Substitutions in a minibinder against a HicB-like antitoxin

The target was the HicB-like antitoxin of toxin-antitoxin system domain-containing protein from Secundilactobacillus.

Target sequence: MQRVVYPAIFDPTAVINHIQVTVPDVPSVKVLGTNNADAVSKASDAIGKALAKTTEVPVPSAPFELTVEAGQSINFIVLDLDEYRESAN

Starting binder sequence: DEDDEFEVLIEILQAFVGFMQFIRKNVDSNNENAKELERLFDELWDLLHEFADKDSEDSQEEIIKLIERFIRRAQKFSSSIWIEFFKQVQ

The two are predicted to dock like this:
């Protein structure tokens, strides 16, 4: 099992009735969830798919080094990367 | 359940990040308590990744110790700082 943790920026102000999630260490990931649980699930899936075919994974940023604007928050996204690599086969 | 323990640690560290971001905005960067919180969190962050990878008993024990130290240091901030923090979090 390769469990990875990345800090993600949750923004409930970018799109009405949605939570936008961006992941600074995986810039291709930007998702919209309809609630916090949906946002986490979509972000986890997007990170896993983005990293499934890479041999090296990005080093997670320290969370307080991230820049957050008013209304934004930092949440940690945890996933088992092996699940995505198995599915990609 | 062991996965439940990891999720609790993640929730605790998320709360710590929220507090540290508030401190960075509202307290001088040279404040000794603020510097110590950042140092303790850096150690926690490294150990969290080690625990996420290997479920090491040594890493878990050390994480718990650092969490306790973080909380004790955070309690040294004044009541006015804590009141302001809770107003912002809502």
């Amino acid at each position: 099992m390769q469990r990875v943790v990345y800090p993600a920026i949750f923004d409930p102000t970018a799109v009405i009735n949605h939570i936008q999630v961006t992941v600074p260490d995986v810039p291709s990931v930007k998702v919209l969830g309809t609630n916090n649980a949906d946002a986490v699930s979509k972000a986890s899936d997007a990170i896993g798919k983005a990293l499934a075919k890479t041999t090296e994974v990005p080093v997670p940023s320290a969370p307080f080094e991230l820049t957050v604007e008013a209304g934004q928050s930092i949440n940690f996204i945890v996933l088992d990367l092996d699940e995505y690599r198995e599915s990609a086969n | 359940d062991e996965d439940d323990e990891f999720e609790v640690l993640i929730e605790i560290l998320q709360a710590f990040v929220g507090f540290m971001q508030f401190i960075r905005k509202n307290v001088d960067s040279n404040n000794e308590n603020a510097k110590e919180l950042e140092r303790l969190f850096d150690e926690l962050w490294d150990l969290l990744h080690e625990f996420a990878d290997k479920d090491s008993e040594d890493s878990q024990e050390e994480i718990i110790k650092l969490i306790e130290r973080f909380i004790r240091r955070a309690q040294k901030f004044s009541s006015s700082i804590w009141i302001e923090f809770f107003k912002q979090v809502q």

All structures and effects described here are predictions from a model, and none was tested by experiment.

The first mutant was I10P+M20D+D53T. In the binder's first helix, I10 lay against target V5, F76 and V78, and M20 against target F64; D53, in the second helix, had no lasting contact. Predicted affinity was far lower than for the starting design, which remained the running best. No reliable bound structure emerged. Proline disrupts helices and aspartate is a poor partner for a phenyl ring, so either could have been responsible.

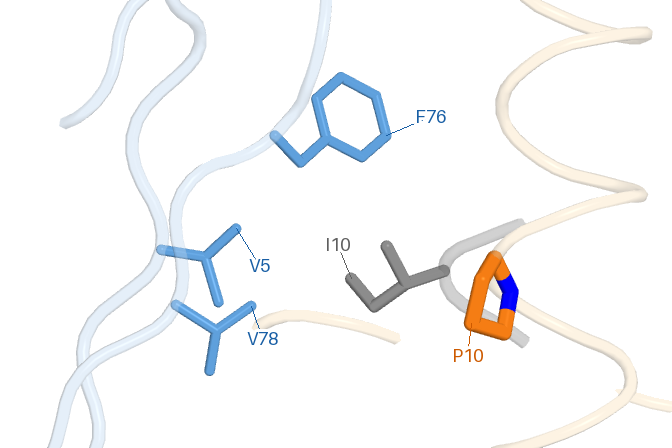
I10P near target V5, F76 and V78, with the mutant laid onto the earlier pose; in close-ups the old side chain is gray, the new one orange and target residues blue. Throughout, dashed lines are the polar contacts of just the one model drawn; the description keeps to bonds found in a majority of the models.

F41W+D55Y changed a second-helix residue resting on target P63 and F64, and a loop residue salt-bridged to target R3. The binder was predicted to attach less firmly. W41 additionally reached target F76 and Y55 hydrogen-bonded to R3, but the salt bridge was gone and binder V17 lost target I74. The larger ring may have displaced its neighbors, or the charge pair may have been missed.

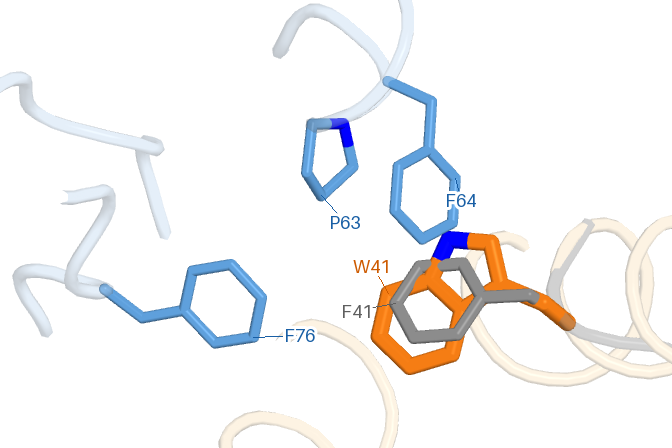
F41W with target P63, F64 and F76.

In L13I+R24S+D42E, binder L13 had grazed target F76, while R24 and D42 both touched target F64, R24 also hydrogen-bonding to its backbone. Modelled association was on par with the running best, which was retained. I13 settled against F76, S24 made no steady contact, and E42 kept F64 but approached the like charge of target E65. Small gains and losses may have cancelled.

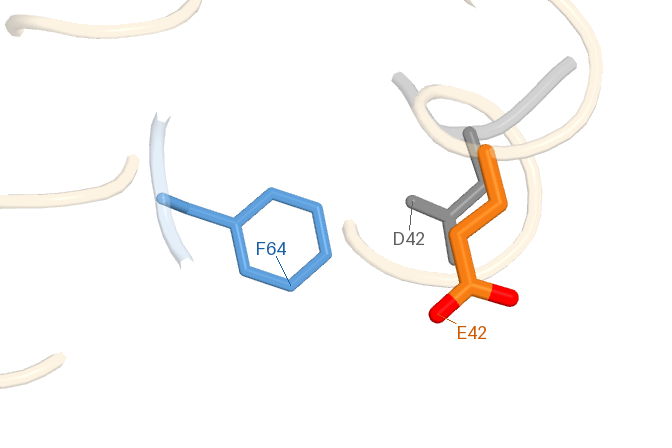
D42E beside target F64.

F6Y+Q21W altered two first-helix residues: F6 covered target R3, V5 and V78, and Q21 only brushed target V68 and I74. Binding dropped, according to the model, and the binder could not be placed with confidence. Both substitutions added bulk, so crowding was a plausible cause, though its location was unclear.

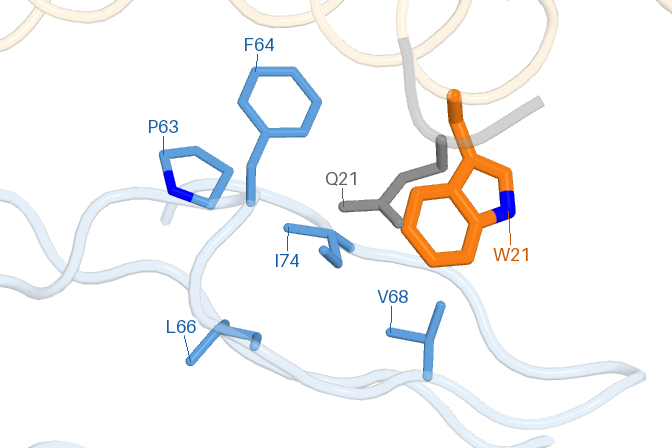
Q21W amid target P63, F64, L66, V68 and I74.

F6M+E38N+A52V replaced the same phenylalanine along with two second-helix residues, E38 at the edge of target F64 and A52, whose backbone hydrogen-bonded to target R3. Predicted affinity was similar to that of the running best, and the mutant was set aside. M6 scarcely reached R3 and N38 lost contact, while V52 spread over target R3, V4 and V5. Binder R24 lost its hydrogen bond, H49 its contact with V5, and D55 its salt bridge. The new nonpolar contact may have offset these losses.

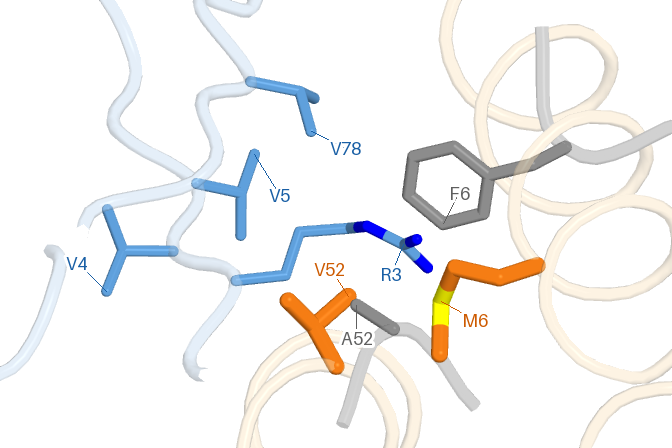
A52V and F6M with target R3, V4, V5 and V78.

Q21L+A52L put leucines at the binder positions that had skimmed target V68 and I74 and hydrogen-bonded to target R3. The mutant was expected to hold about as firmly as the running best, and was not adopted. L21 met target F64 and I74, and L52 leaned on R3, but binder R24, H49 and D55 lost the same interactions as before. Enlarging position 52 seemed to trade one set of contacts for another.

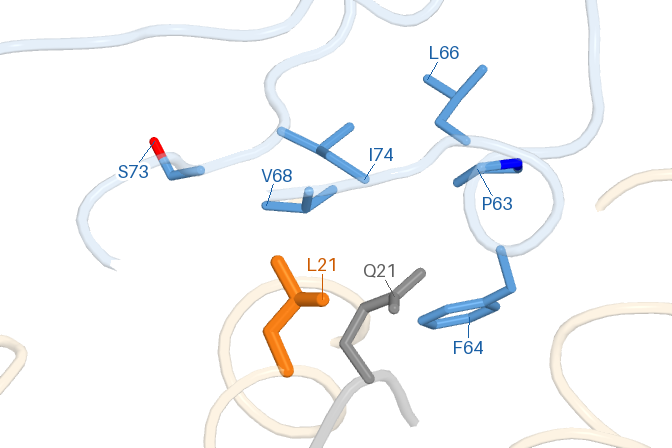
Q21L among target P63, F64, L66, V68, S73 and I74.

R24W+K25L removed the binder arginine that engaged target F64 and a neighboring lysine with no stable partner. Computed association matched the running best, which stayed in place. W24 only grazed target V68, and L25 made no lasting contact. The arginine's hydrogen bond apparently contributed little.

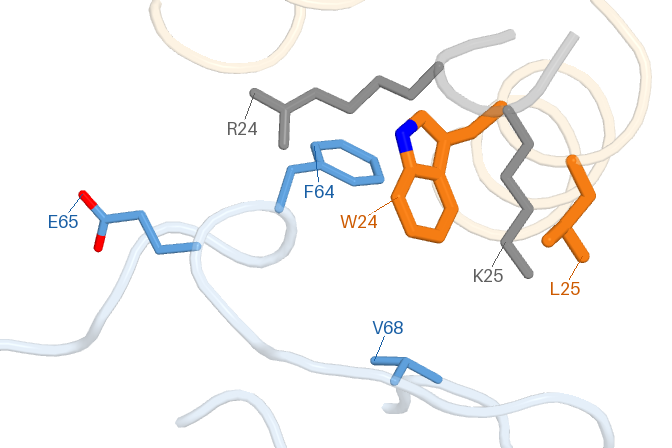
R24W and K25L near target F64, E65 and V68.

R24N+D42N neutralized two charged binder residues that touched target F64, one from each helix. Binding held steady in the model, and neither substitution was kept. Both asparagines made only glancing contact with F64, N42 also with target A62, and binder Q14 slipped off target F76. Neither charge appeared essential.

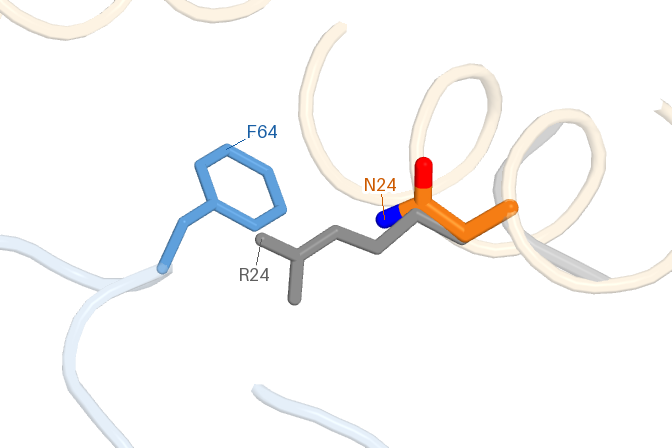
R24N beside target F64, with the old binder laid onto the new pose.

In F6I+W45F, F6 had covered target R3, V5 and V78, and second-helix W45 had spanned target V5, P7, A62, P63 and F76. Predicted affinity was lower than for the running best, with no dependable bound structure. A smaller ring at 45 may have left that broad patch underfilled, although β-branched isoleucine at 6 could also have fitted poorly.

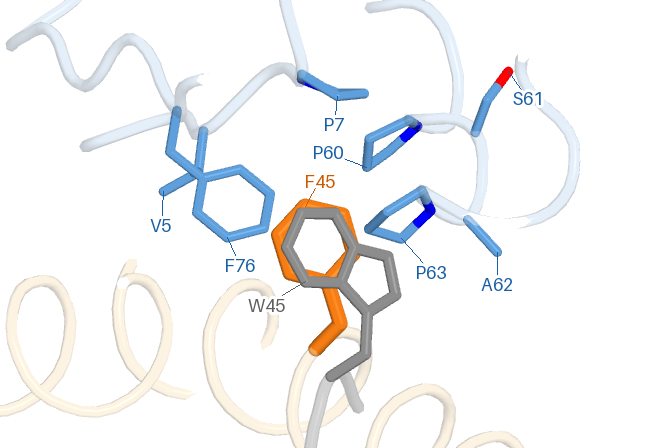
W45F with target V5, P7, P60, S61, A62, P63 and F76.

D3S+R24N removed polar links at both ends of the binder's first helix, the salt bridge from D3 to target R3 and the hydrogen bond from R24 to target F64. Attachment was predicted to be about equally firm, and the running best stood. Neither new residue kept a steady contact, suggesting that both links were dispensable, perhaps because water competes well for such peripheral groups.

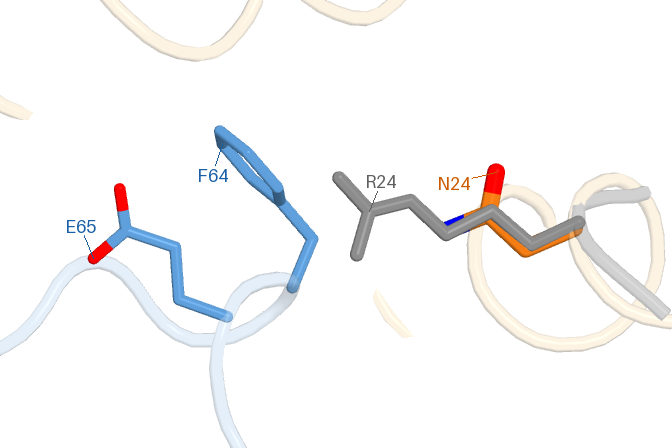
R24N near target F64 and E65.

I10V+R24K made conservative changes to the binder residues facing the target's V5, F76 and V78 patch and its F64. Modelled association was level with the running best, and the pair was not carried forward. V10 kept F76 and V78 but lost V5, and K24 preserved the hydrogen bond to the F64 backbone. Position 10 seemed able to spare a methyl group.

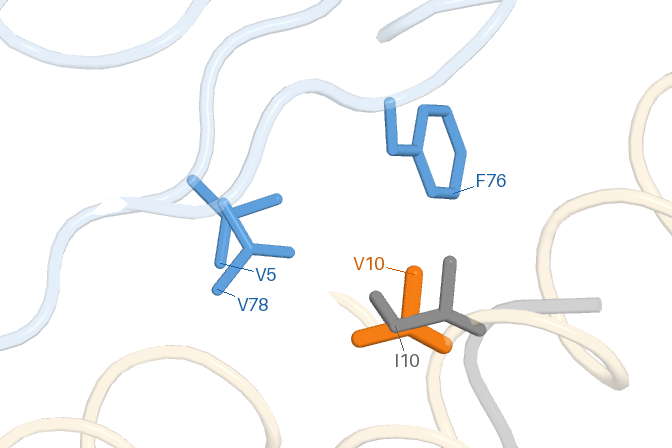
I10V with target V5, F76 and V78.

In L13W+Q14F+F41N, binder L13 had brushed target F76, Q14 had lain along target N75 and F76, and F41 had rested on target P63 and F64. Predicted binding fell steeply, and no credible complex was obtained. Adjacent large rings may have crowded the target strand, while asparagine at 41 removed a hydrophobic surface; these effects could not be separated.

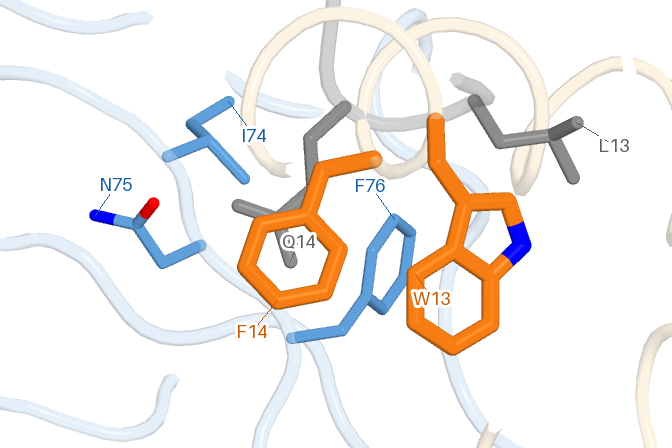
Q14F and L13W near target I74, N75 and F76.

W45Q+A52Q placed glutamine at the binder tryptophan that stretched from target V5 to P63 and F76, and at the alanine bonded to target R3. Predicted affinity was far lower, and the docking arrangement became uncertain. Since larger residues at 52 had been tolerated, the likelier cause was a flexible polar chain replacing the indole over a nonpolar patch.

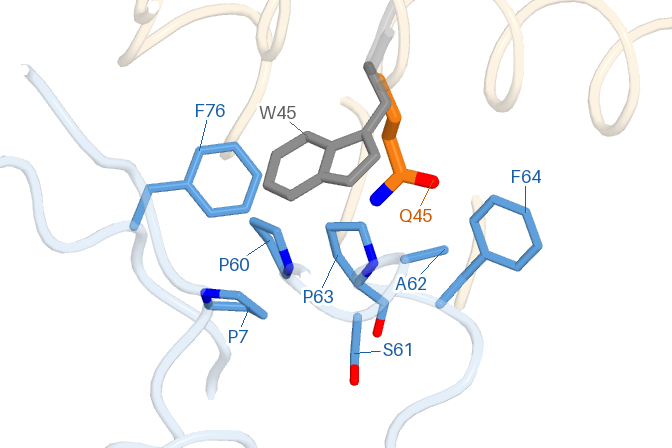
W45Q near target P7, P60, S61, A62, P63, F64 and F76, with the mutant laid onto the earlier pose.

D3N+F6L+K35Q changed the binder aspartate paired with target R3, the phenylalanine over target R3, V5 and V78, and a second-helix lysine without steady contact. The binder was predicted to attach far more firmly, and this mutant became the running best. N3 hydrogen-bonded to R3, L6 rested on R3 alone, and Q35 remained free. The backbone of binder E2 gained a hydrogen bond to R3, while binder V17 lost target I74. Leucine may have let the helix end settle around the arginine, but the contacts did not explain so large a gain, and no substitution was isolated.

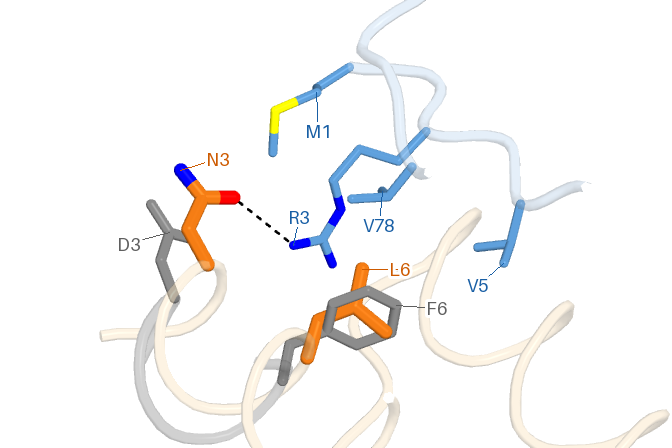
F6L and D3N with target M1, R3, V5 and V78.

On this background, E2S+V17F replaced the glutamate whose backbone bonded to target R3 and a first-helix valine touching target P63 and F76. Association was favored over the running best in the model, and both substitutions were carried forward. S2 kept the backbone bond, and F17 reached target F64 and I74 as well as P63 and F76. Binder Q14 gained a hydrogen bond to target N75, F41 reached F76, and A52 bonded to the R3 backbone, though R24 lost its hydrogen bond. The new ring probably filled spare room between the target's helix and strand, although S2 may have contributed.

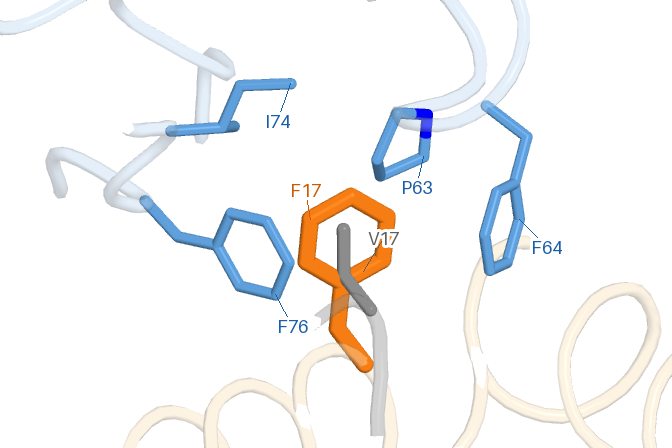
V17F with target P63, F64, I74 and F76.

L48F+F51I altered the end of the binder's second helix, where L48 just reached target V5 and the F51 backbone hydrogen-bonded to target R3. Binding dropped sharply in the model. F48 pressed against V5, binder W45 also gained V5, and binder L13 gained target F76. However, I51 hardly met R3, binder S2 and A52 lost their backbone hydrogen bonds to it, and I10 lost V5. Repacking here probably disturbed the backbone groups that held the arginine.

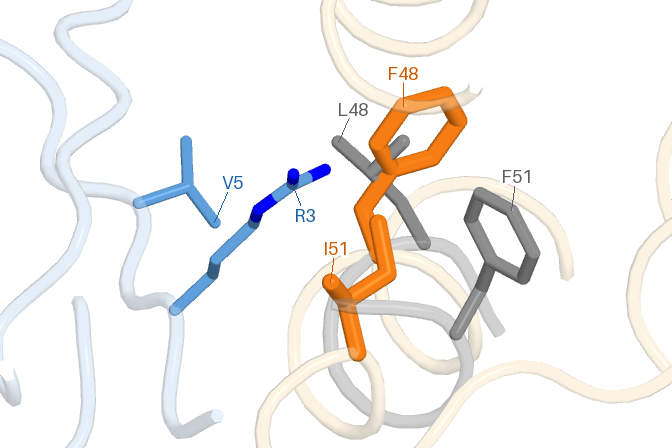
L48F and F51I near target R3 and V5.

I10V+M20A shortened two first-helix residues, one on target V5, F76 and V78 and the other on target F64. Predicted affinity was higher, and the mutant became the running best. V10 kept V5 and F76, and A20 still touched F64. Binder E38 gained F64 and W45 gained V5, while A52 lost its bond to the backbone of target R3. Smaller side chains may have allowed closer seating. I10V had been part of a neutral mutant earlier, which hinted at M20A, but the background had since changed.

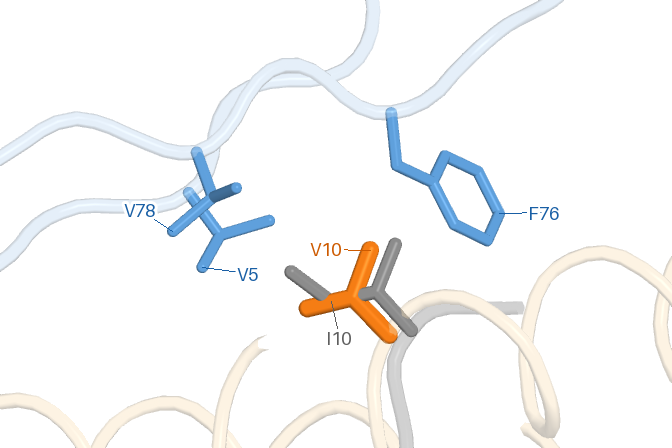
I10V with target V5, F76 and V78.

In L13Y+W45F, binder L13 had rested on target F76, and W45 had covered target V5, P7, P63 and F76 while hydrogen-bonding to the backbone of target S61. The binder was expected to attach much less firmly than the running best. Y13 kept F76, and F45 retained the nonpolar contacts and added target P60, but lacked the indole NH and the hydrogen bond. Despite a few gains elsewhere, binder V10 lost F76, and F41 lost P63 and F76. Loss of the indole, crowding by tyrosine, or both probably loosened the central cluster.

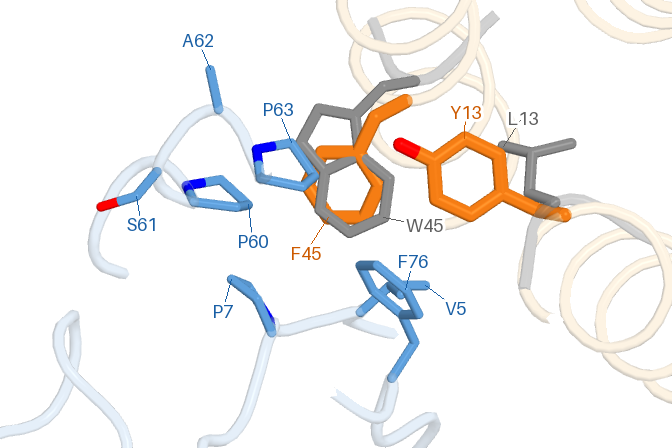
W45F and L13Y with target V5, P7, P60, S61, A62, P63 and F76.

E38I+D42N+D53E changed three acidic residues of the binder's second helix. E38 lay against target F64, D42 grazed it, and D53 brushed target M1, Q2 and R3. Computed association was comparable to the running best, which was retained. I38 and N42 met F64 much as their predecessors had, and E53 still skimmed M1 and R3, as might be expected of tolerant rim positions.

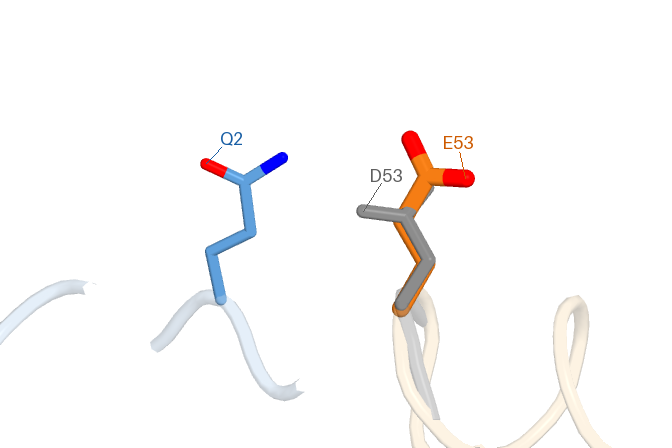
D53E near target Q2.

The best design overall was therefore E2S+D3N+F6L+I10V+V17F+M20A+K35Q, predicted to bind far better than the start and with a confidently modelled interface.

Final binder sequence: DSNDELEVLVEILQAFFGFAQFIRKNVDSNNENAQELERLFDELWDLLHEFADKDSEDSQEEIIKLIERFIRRAQKFSSSIWIEFFKQVQ

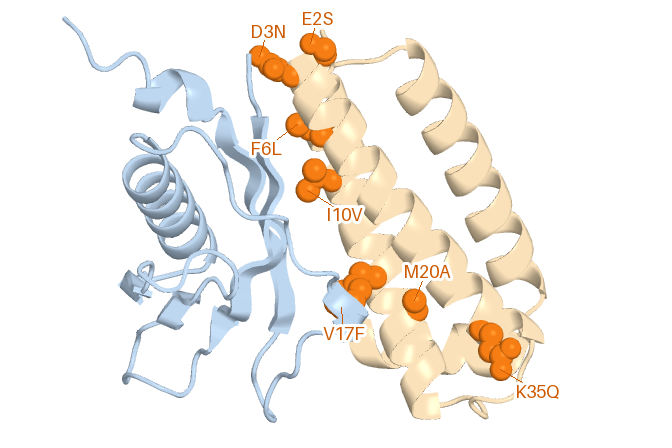
The final complex, with the target pale blue, the binder pale orange and side chains that differ from the start as orange spheres.

For this target, the predictions favored a close-fitting hydrophobic cluster over its V5, P7, P63, F64 and F76. On the binder, this meant phenylalanine at 17 and 41 and tryptophan at 45, which supplied both a broad ring and a hydrogen bond to the target's S61 backbone. Every mutant that replaced F41 or W45 fared worse, though always alongside other substitutions. Around these rings, the best design had modest nonpolar side chains (L6, V10, L13 and A20), with Q14 hydrogen-bonding to the backbone of target I74 and F76.

The predictions also favored enclosing target R3 with the binder's backbone groups at 2, 51 and 52, the amide of N3 and the carboxylate of D55. Binder positions 24, 38 and 42 tolerated varied side chains with no clear benefit. The changes to avoid, judging from the combinations that lost ground, were proline within the first helix, a negative charge at 20, polar residues at 41 or 45, large rings at 13, 14 or 21, and repacking at 48 and 51 that loosened the hold on the target's arginine.